# Mutating a minibinder against a HicA toxin

The target is a bacterial addiction module toxin of the HicA family.

Target sequence, possibly one domain of the protein: MSPRLRRLSGREVVRALGSFGFVVISIRGSHARMRRVLPEGSEQNLTIPLHRELDVGTLAAIYRQASQFVPPEQLKPIFYHR

Starting binder sequence: EILDNFEIEAWAHGEPFVRASFRFEDGRYRIAKIEYLKPGISERLRRRFRRFFERLGALVPLALYADSPEGRRAYEEFLAIFEQMKREYRAEQ

Predicted structure:
């Protein structure tokens, strides 16, 4: 059975990314900019739409972008059904 | 993981029209500064935007971070305020 994206709100994505150390640093329109600063000082940034339910294309794009910073095996249980 | 400072911008037509900067003081976000980014925003609307930003600042900890029904309700109100600000801005254009 192919994995299926969960139905997530922008809020749920923000909270999930918070568990990996990302913090909301600004809100512009209906989008939250989240930042994580690594011990060596480099910054990792993500932008999350603050909608009640994110469409599948948007969620997949966020998953791909977040996978650059967080191991996909840690992100999959959050974004995908078993 | 609440920041001491952050910004909130309201946008219409793909552009920002008003921005508030906040400082975290005494367990809540208080407005430090409001910038009006477009000309012609009336004094009546500026007073409305200040009230909206006061409410947004009060909602942020619950809306973005609380794992509770209160947090979900705060998030719904938070989103609705952005839509109301955009609607009132557009109505005066």
């Amino acid at each position: 059975m192919s994995p299926r994206l969960r139905r997530l709100s922008g809020r749920e994505v923000v909270r999930a990314l918070g568990s990996f150390g990302f913090v909301v640093i600004s809100i512009r329109g209906s989008h939250a900019r989240m930042r994580r600063v690594l011990p060596e000082g480099s910054e990792q940034n993500l932008t999350i739409p603050l909608h009640r339910e994110l469409d599948v294309g948007t969620l997949a794009a966020i998953y791909r972008q977040a996978s650059q910073f967080v191991p996909p095996e840690q992100l999959k249980p959050i974004f995908y059904h078993r | 993981e609440i920041l001491d400072n952050f910004e909130i911008e309201a946008w219409a037509h793909g552009e920002p029209f008003v921005r508030a900067s906040f400082r975290f003081e005494d367990g809540r976000y208080r407005i430090a500064k409001i910038e009006y980014l477009k000309p012609g925003i009336s004094e009546r609307l500026r007073r409305r935007f200040r009230r909206f930003f006061e409410r947004l600042g009060a909602l942020v900890p619950l809306a973005l971070y609380a794992d509770s029904p209160e947090g979900r309700r705060a998030y719904e109100e938070f989103l609705a305020i952005f839509e109301q600000m955009k609607r009132e801005y557009r109505a005066e254009q």

Every structure and every effect on binding described here is predicted by computation, not measured.

## 1. p.Glu76Gln

Binder Glu76, on helix 2, forms a salt bridge with target Arg52. What happens when neutral glutamine takes its place?

The mutant scores level with the starting design, which remains the incumbent. Gln76 loses the salt bridge but still lies against the arginine, suggesting that the charge pairing adds little.

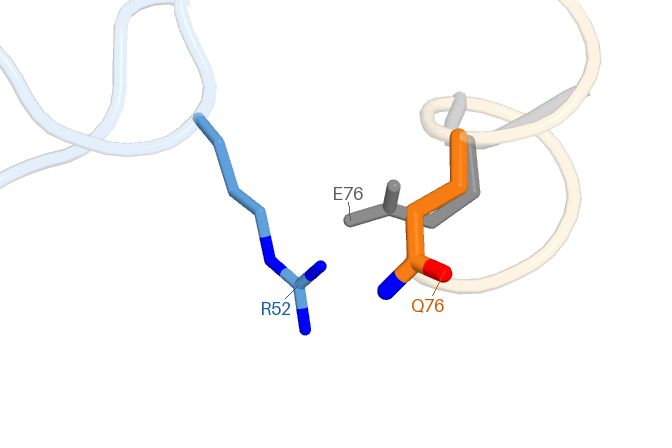
Binder p.Glu76Gln beside target Arg52, with the old side chain in gray, the new one in orange and the target residue in blue. In every panel, a dashed line is a polar contact in that particular model; the text follows the consensus of the predictions, so the two can differ.

## 2. p.Phe78Trp

Binder Phe78, also on helix 2, rests against target Ile27. How does the larger ring system of tryptophan fare here?

It underperforms in silico, and phenylalanine stays. Trp78 touches the same isoleucine, so the contacts do not explain the loss, though the extra bulk may be hard to accommodate.

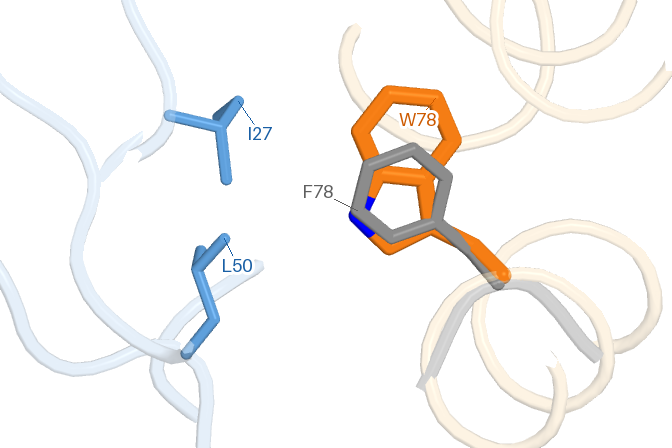
Binder p.Phe78Trp with target Ile27 and Leu50.

## 3. p.Trp11Asp

On strand 1, binder Trp11 covers target Arg28 and Gly29. What does a small, acidic aspartate do instead?

Predicted affinity hardly moves, and the incumbent stands. Asp11 only grazes Gly29 and forms no salt bridge with Arg28, so the tryptophan's packing appears dispensable.

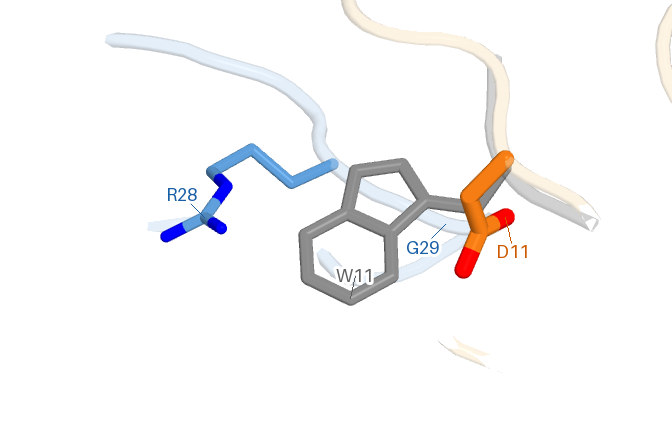
Binder p.Trp11Asp with target Arg28 and Gly29.

## 4. p.Leu3Ala

Leu3, in the binder's N-terminal loop, touches Val23 and Ile25 on a target strand. What follows from trimming it to alanine?

Predicted affinity rises, and this mutant becomes the incumbent. Ala3 still meets target Ile25, binder Glu1 now touches target Val23, and binder Glu7 gains a backbone hydrogen bond with target Ile25. The smaller side chain may let the two backbones settle together and extend their strand pairing.

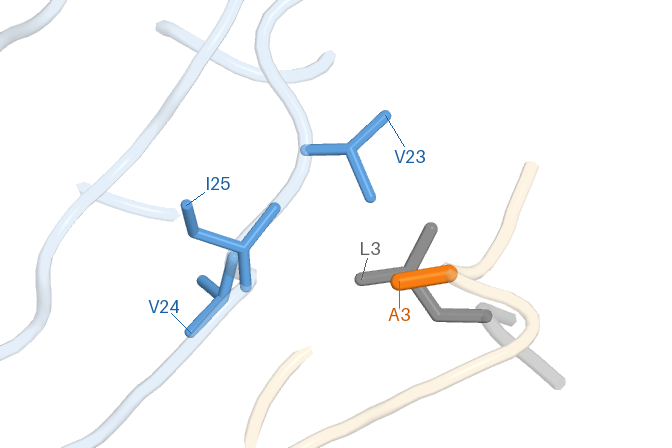
Binder p.Leu3Ala with target Val23, Val24 and Ile25.

## 5. p.Ala63Arg

Binder Ala63, on helix 1, hydrogen-bonds through its backbone to target Arg11. What if it carries a long, positive arginine side chain?

The mutant scores far below the incumbent and is dropped. Arg63 keeps the bond and reaches target Leu50, but contacts shift elsewhere. The binder's N-terminal loop gains backbone bonds to target Val24, while binder Tyr65 loses its bonds to target Arg15 and Val24, and binder Glu7 loses a salt bridge with target Arg28. Added bulk and positive charge near the target's arginines probably disturb the fit.

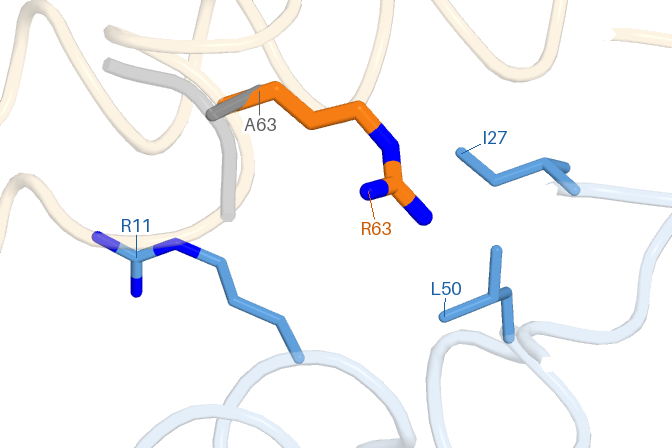
Binder p.Ala63Arg with target Arg11, Ile27 and Leu50.

## 6. p.Ile8Leu

Binder Ile8, on strand 1, only brushes target Ile27 in the incumbent. Does its isomer leucine behave differently?

The two score about the same, so isoleucine stays. Binder Leu8 and Leu64 now sit against target Ile27, but helix 2 gives up contacts with target Ile27, Leu50 and His51. The gains and losses may cancel.

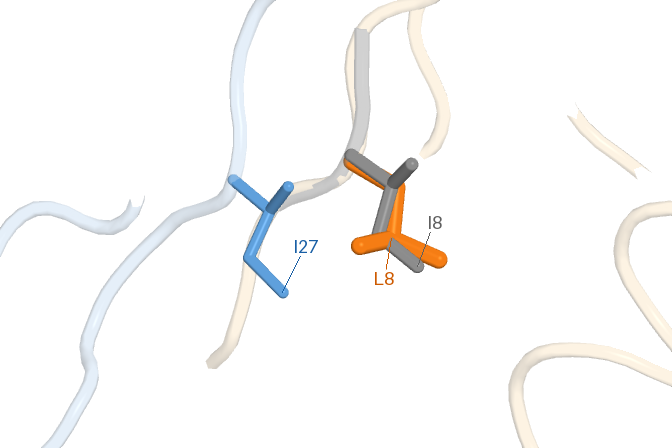
Binder p.Ile8Leu with target Ile27.

## 7. p.Ala66Met

In the loop between the binder's helices, the backbone of Ala66 hydrogen-bonds to target Arg11. How does the design respond to methionine there?

Predicted affinity falls steeply, and alanine is retained. Met66 finds no lasting contact with the target, and binder Ala63 also loses its bond to Arg11. The binder shifts, its Asp67 gaining a salt bridge with that arginine and its Trp11 leaving target Gly29. A long, nonpolar side chain seems to unseat this polar loop.

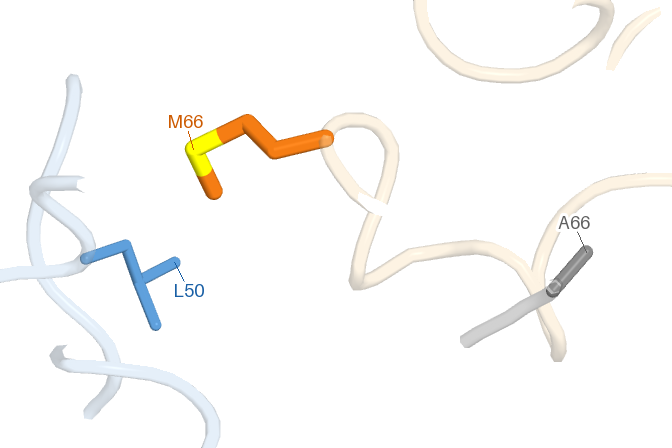
Binder p.Ala66Met with target Leu50, the old binder superimposed on the new pose.

## 8. p.Glu9Gln

Binder Glu9, on strand 1, pairs backbone to backbone with target Ile27 and Gly29 and lies along Arg28. What comes of removing its charge with glutamine?

Predicted affinity holds steady, and the incumbent is unchanged. Gln9 makes the same contacts, which fits a position that works mainly through its backbone.

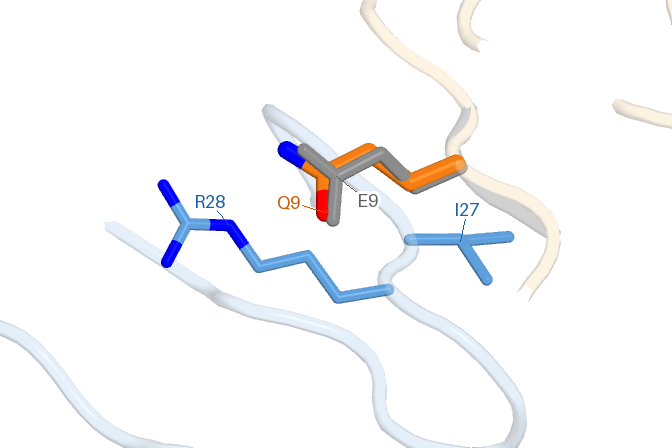
Binder p.Glu9Gln with target Ile27 and Arg28.

## 9. p.Leu64Tyr

Binder Leu64, on helix 1, makes a hydrophobic contact with target Val24. What does an aromatic tyrosine bring?

The mutant underperforms by a wide margin in silico and is set aside. Tyr64 leaves Val24 for target Ile27 and Leu50, and its backbone bonds to target Arg15. The binder's N-terminal loop moves onto Val24, while binder Tyr65 loses its bond to that valine and binder Asp67 no longer lies against Arg15. The ring is probably too large for the leucine's place, forcing a rearrangement that the new contacts do not repay.

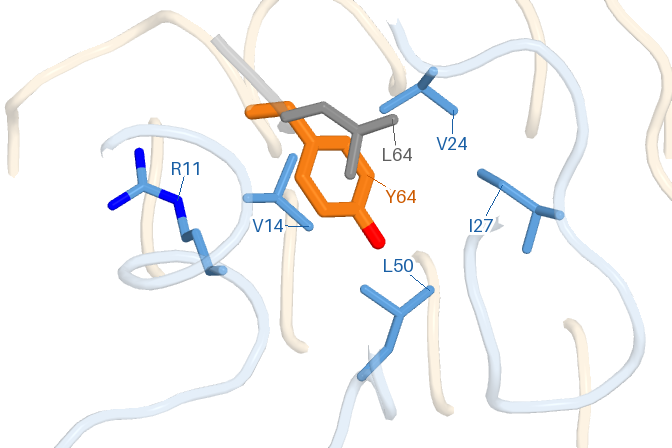
Binder p.Leu64Tyr with target Arg11, Val14, Val24, Ile27 and Leu50.

## 10. p.Glu76Leu

Binder Glu76 still pairs with target Arg52. What if its replacement is the wholly nonpolar leucine?

The mutant scores on a par with the incumbent and is not kept. Leu76 touches the arginine without a salt bridge, and binder Leu79 loses contact with it. As with glutamine, the negative charge looks optional.

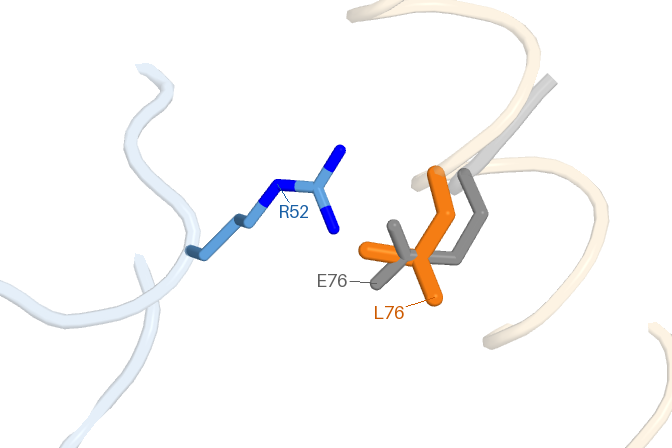
Binder p.Glu76Leu with target Arg52.

## 11. p.Phe82Met

Binder Phe82, on helix 2, leans on target Ile27. How does a flexible methionine compare with the rigid ring?

It outperforms phenylalanine in silico, and the mutation joins p.Leu3Ala in the incumbent. Met82 lies against target Gly29 instead, perhaps because a slimmer chain follows the surface at the strand's end more easily. The gain comes even though binder Glu7 loses its salt bridge with target Arg28.

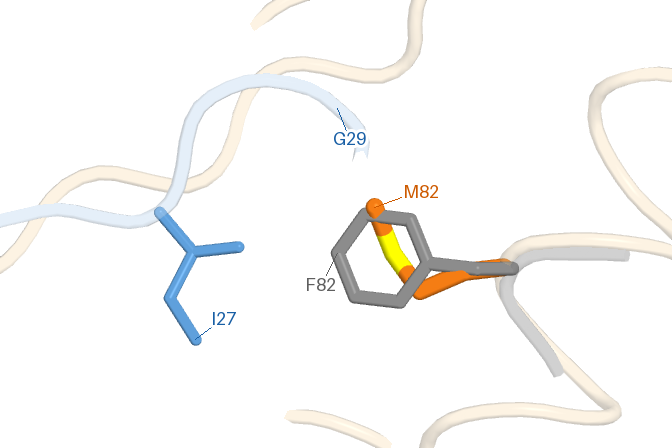
Binder p.Phe82Met with target Ile27 and Gly29.

## 12. p.Glu9Leu

Binder Glu9 continues to bond with target Ile27 and Gly29 and to touch Arg28. What difference does a hydrophobic leucine make?

Next to none is predicted, so glutamate stays. Leu9 preserves those contacts, and binder Glu7 adds one with target Ser26. Acidic, amide and nonpolar side chains all serve, again pointing to the backbone as the working part.

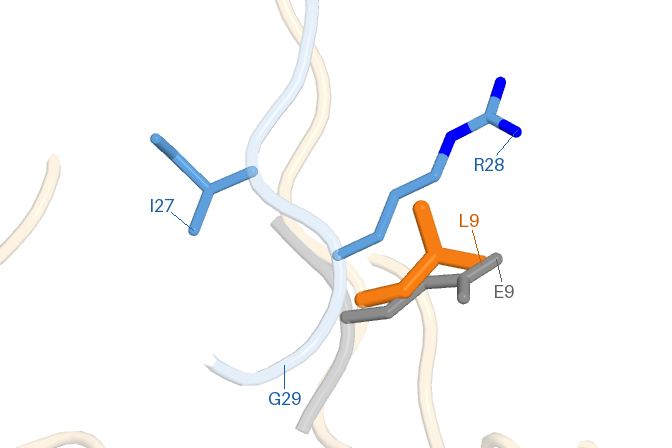
Binder p.Glu9Leu with target Ile27, Arg28 and Gly29.

## 13. p.Glu7His

The backbone of binder Glu7, on strand 1, pairs with target Ile25 and Ile27. Where does histidine leave the design?

It scores alongside the incumbent, which carries on. His7 keeps the bond to Ile27, loses the one to Ile25 and touches target Ser26. New contacts from binder Ile8 to target Ile27 and from binder Ala66 to target Arg15 may offset the missing bond.

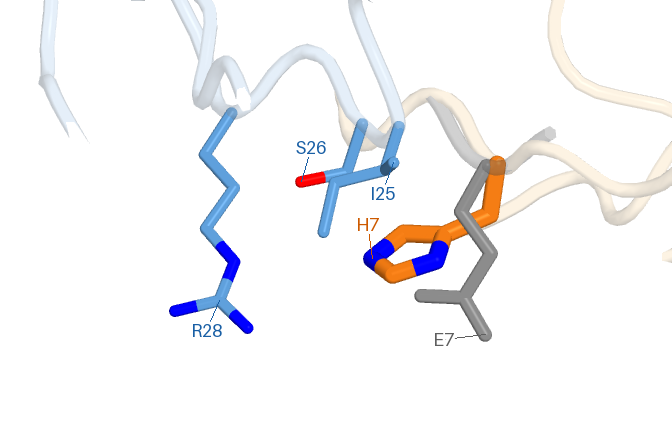
Binder p.Glu7His with target Ile25, Ser26 and Arg28.

## 14. p.Phe78Trp

Binder Phe78 still rests on target Ile27, but its neighbor one helical turn away is now Met82. How does tryptophan do in this setting?

Predicted affinity falls, and the mutation is again discarded. Trp78 reaches target Leu50 as well as Ile27, but binder Tyr75 loses contact with Leu50, and binder Gly71 and Tyr75 lose hydrogen bonds to target Arg11. The larger ring appears to crowd nearby parts of helix 2.

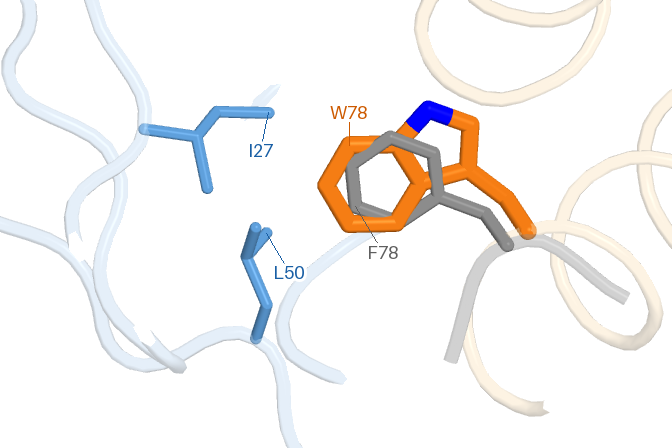
Binder p.Phe78Trp with target Ile27 and Leu50.

## 15. p.Glu1Met

Glu1, at the binder's tip, makes only glancing contact with target Val23. What changes with methionine?

Predicted affinity stays about where it was, as does the incumbent. Binder Met1 and Ala3 form backbone bonds with target Val24, while binder Tyr65 loses its own bond to that residue. This looks like an exchange of partners with no net benefit.

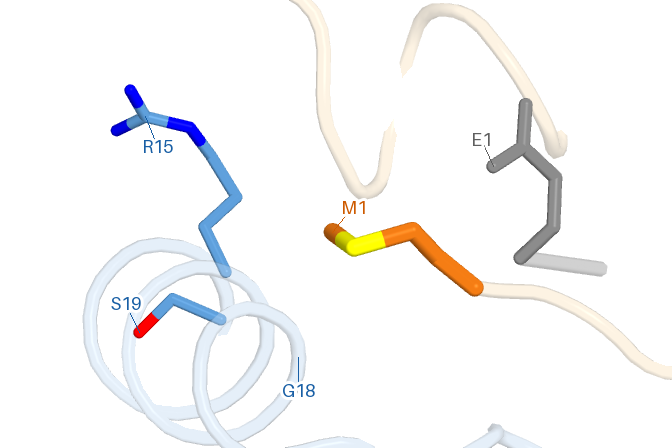
Binder p.Glu1Met with target Arg15, Gly18 and Ser19.

## 16. p.Phe6Leu

Binder Phe6, on strand 1, spans target Val24, Ile25, Ser26 and Ile27. What is the effect of a smaller hydrophobic residue, leucine?

The mutant scores above the incumbent and replaces it. Leu6 gives up only Ile27, which binder Ile8 now meets, and the backbone of binder Ala66 gains a bond to target Arg15. Removing the ring plausibly lets neighboring residues sit closer to the target.

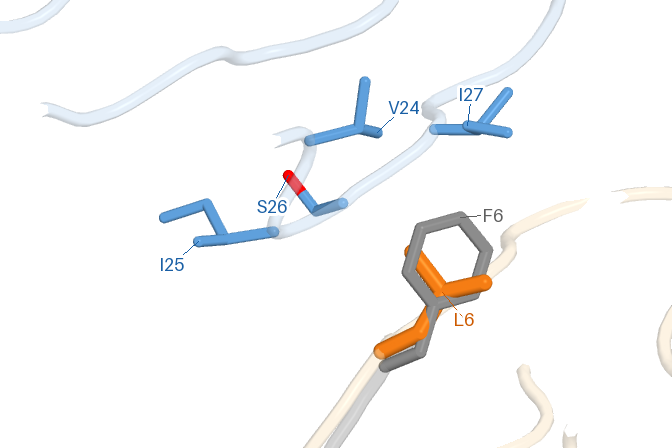
Binder p.Phe6Leu with target Val24, Ile25, Ser26 and Ile27.

## 17. p.Arg72Asp

Binder Arg72, on helix 2, just skims the like-charged target Arg11. What does reversing its charge with aspartate do?

The result is roughly a tie in silico, and the mutation is not carried forward. Asp72 forms a salt bridge with Arg11, which also gains bonds to the backbones of binder Leu62 and Ser68. The contacts do not explain why these additions bring no advantage.

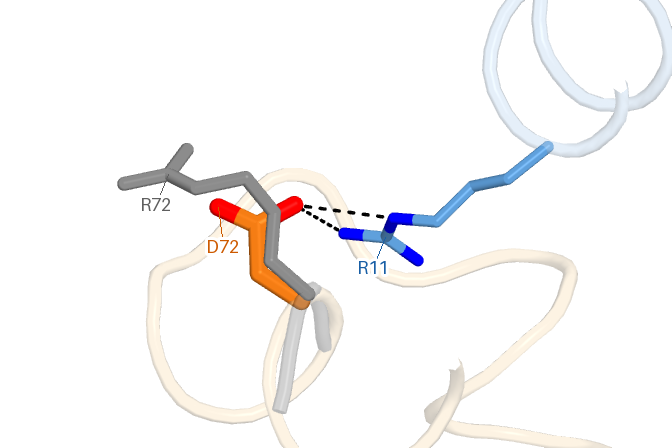
Binder p.Arg72Asp with target Arg11.

## 18. p.Phe49Leu

Binder Phe49, on helix 1, has no persistent contact with the target. Is a change to leucine felt at the interface?

Predicted affinity is essentially unchanged, and the incumbent remains. Leu49 also stays clear of the target, which probably accounts for the indifference.

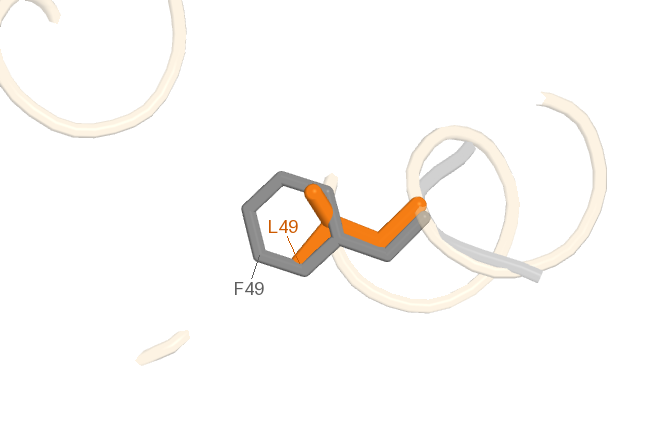
Binder p.Phe49Leu, with no target residue near enough to draw.

## 19. p.Ala66Asp

The backbone of binder Ala66 now bonds to both target Arg11 and Arg15. How does aspartate fare beside these positive residues?

It scores about even with alanine and is not adopted. Asp66 keeps the bond to Arg11, loses the one to Arg15 and forms no salt bridge. Unlike methionine, a short polar side chain seems to leave the loop seated.

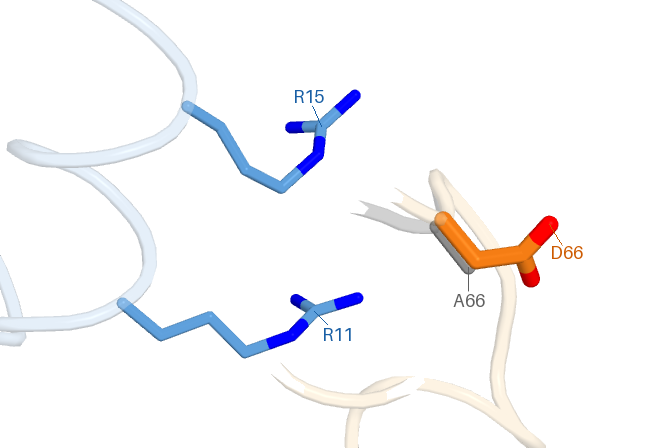
Binder p.Ala66Asp with target Arg11 and Arg15.

## The best design and what the target wants

The best design in the series is p.Leu3Ala + p.Phe6Leu + p.Phe82Met. It scores far above the starting binder, and its interface is predicted with confidence.

Final sequence: EIADNLEIEAWAHGEPFVRASFRFEDGRYRIAKIEYLKPGISERLRRRFRRFFERLGALVPLALYADSPEGRRAYEEFLAIMEQMKREYRAEQ

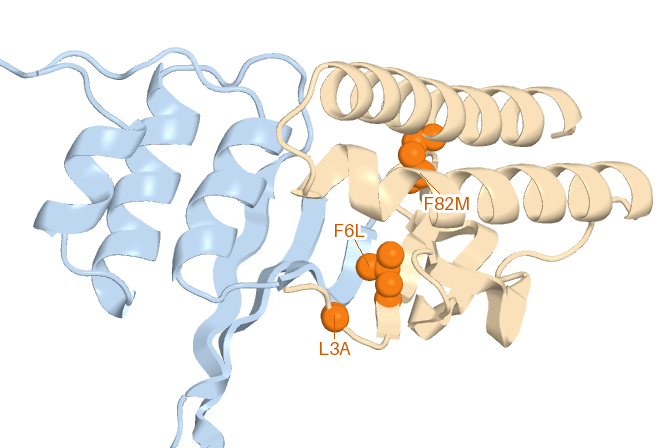
The whole final complex, with the target in pale blue, the binder in pale orange and the side chains that differ from the start as orange spheres.

The predictions favor a binder that pairs a strand with the target's Ile25 to Gly29 stretch. Binder positions 7 and 9 supply the backbone hydrogen bonds and tolerate the other side chains tried. Around this pairing, they favor hydrophobic residues of modest size: alanine at binder position 3, leucine at 6 and methionine at 82, each preferred to a larger residue. Isoleucine or leucine serves at position 8. Binder Leu64 on target Val24 and binder Phe78 on target Ile27 both do better than the bulkier aromatics tested.

The modelled interface also relies on binder residues 63 to 66 offering their backbone to target Arg11 and Arg15. Short side chains are favored at both ends: alanine at 63, and alanine or aspartate at 66. Nearby, binder Asp67 pairs with target Arg15, binder Tyr75 bonds to the backbone of target Arg11, Leu50 and His51, and binder Leu79 touches target Leu50 and Arg52. These binder residues are never mutated here, so their importance is untested.

The changes to avoid, according to the predictions, are arginine at binder position 63, tyrosine at 64, methionine at 66 and tryptophan at 78, all of which add bulk. Removing the salt bridge at binder position 76 or adding one at 72 makes little difference. Despite its many arginines, this site appears to reward close backbone fit and uncrowded packing more than added charge pairs.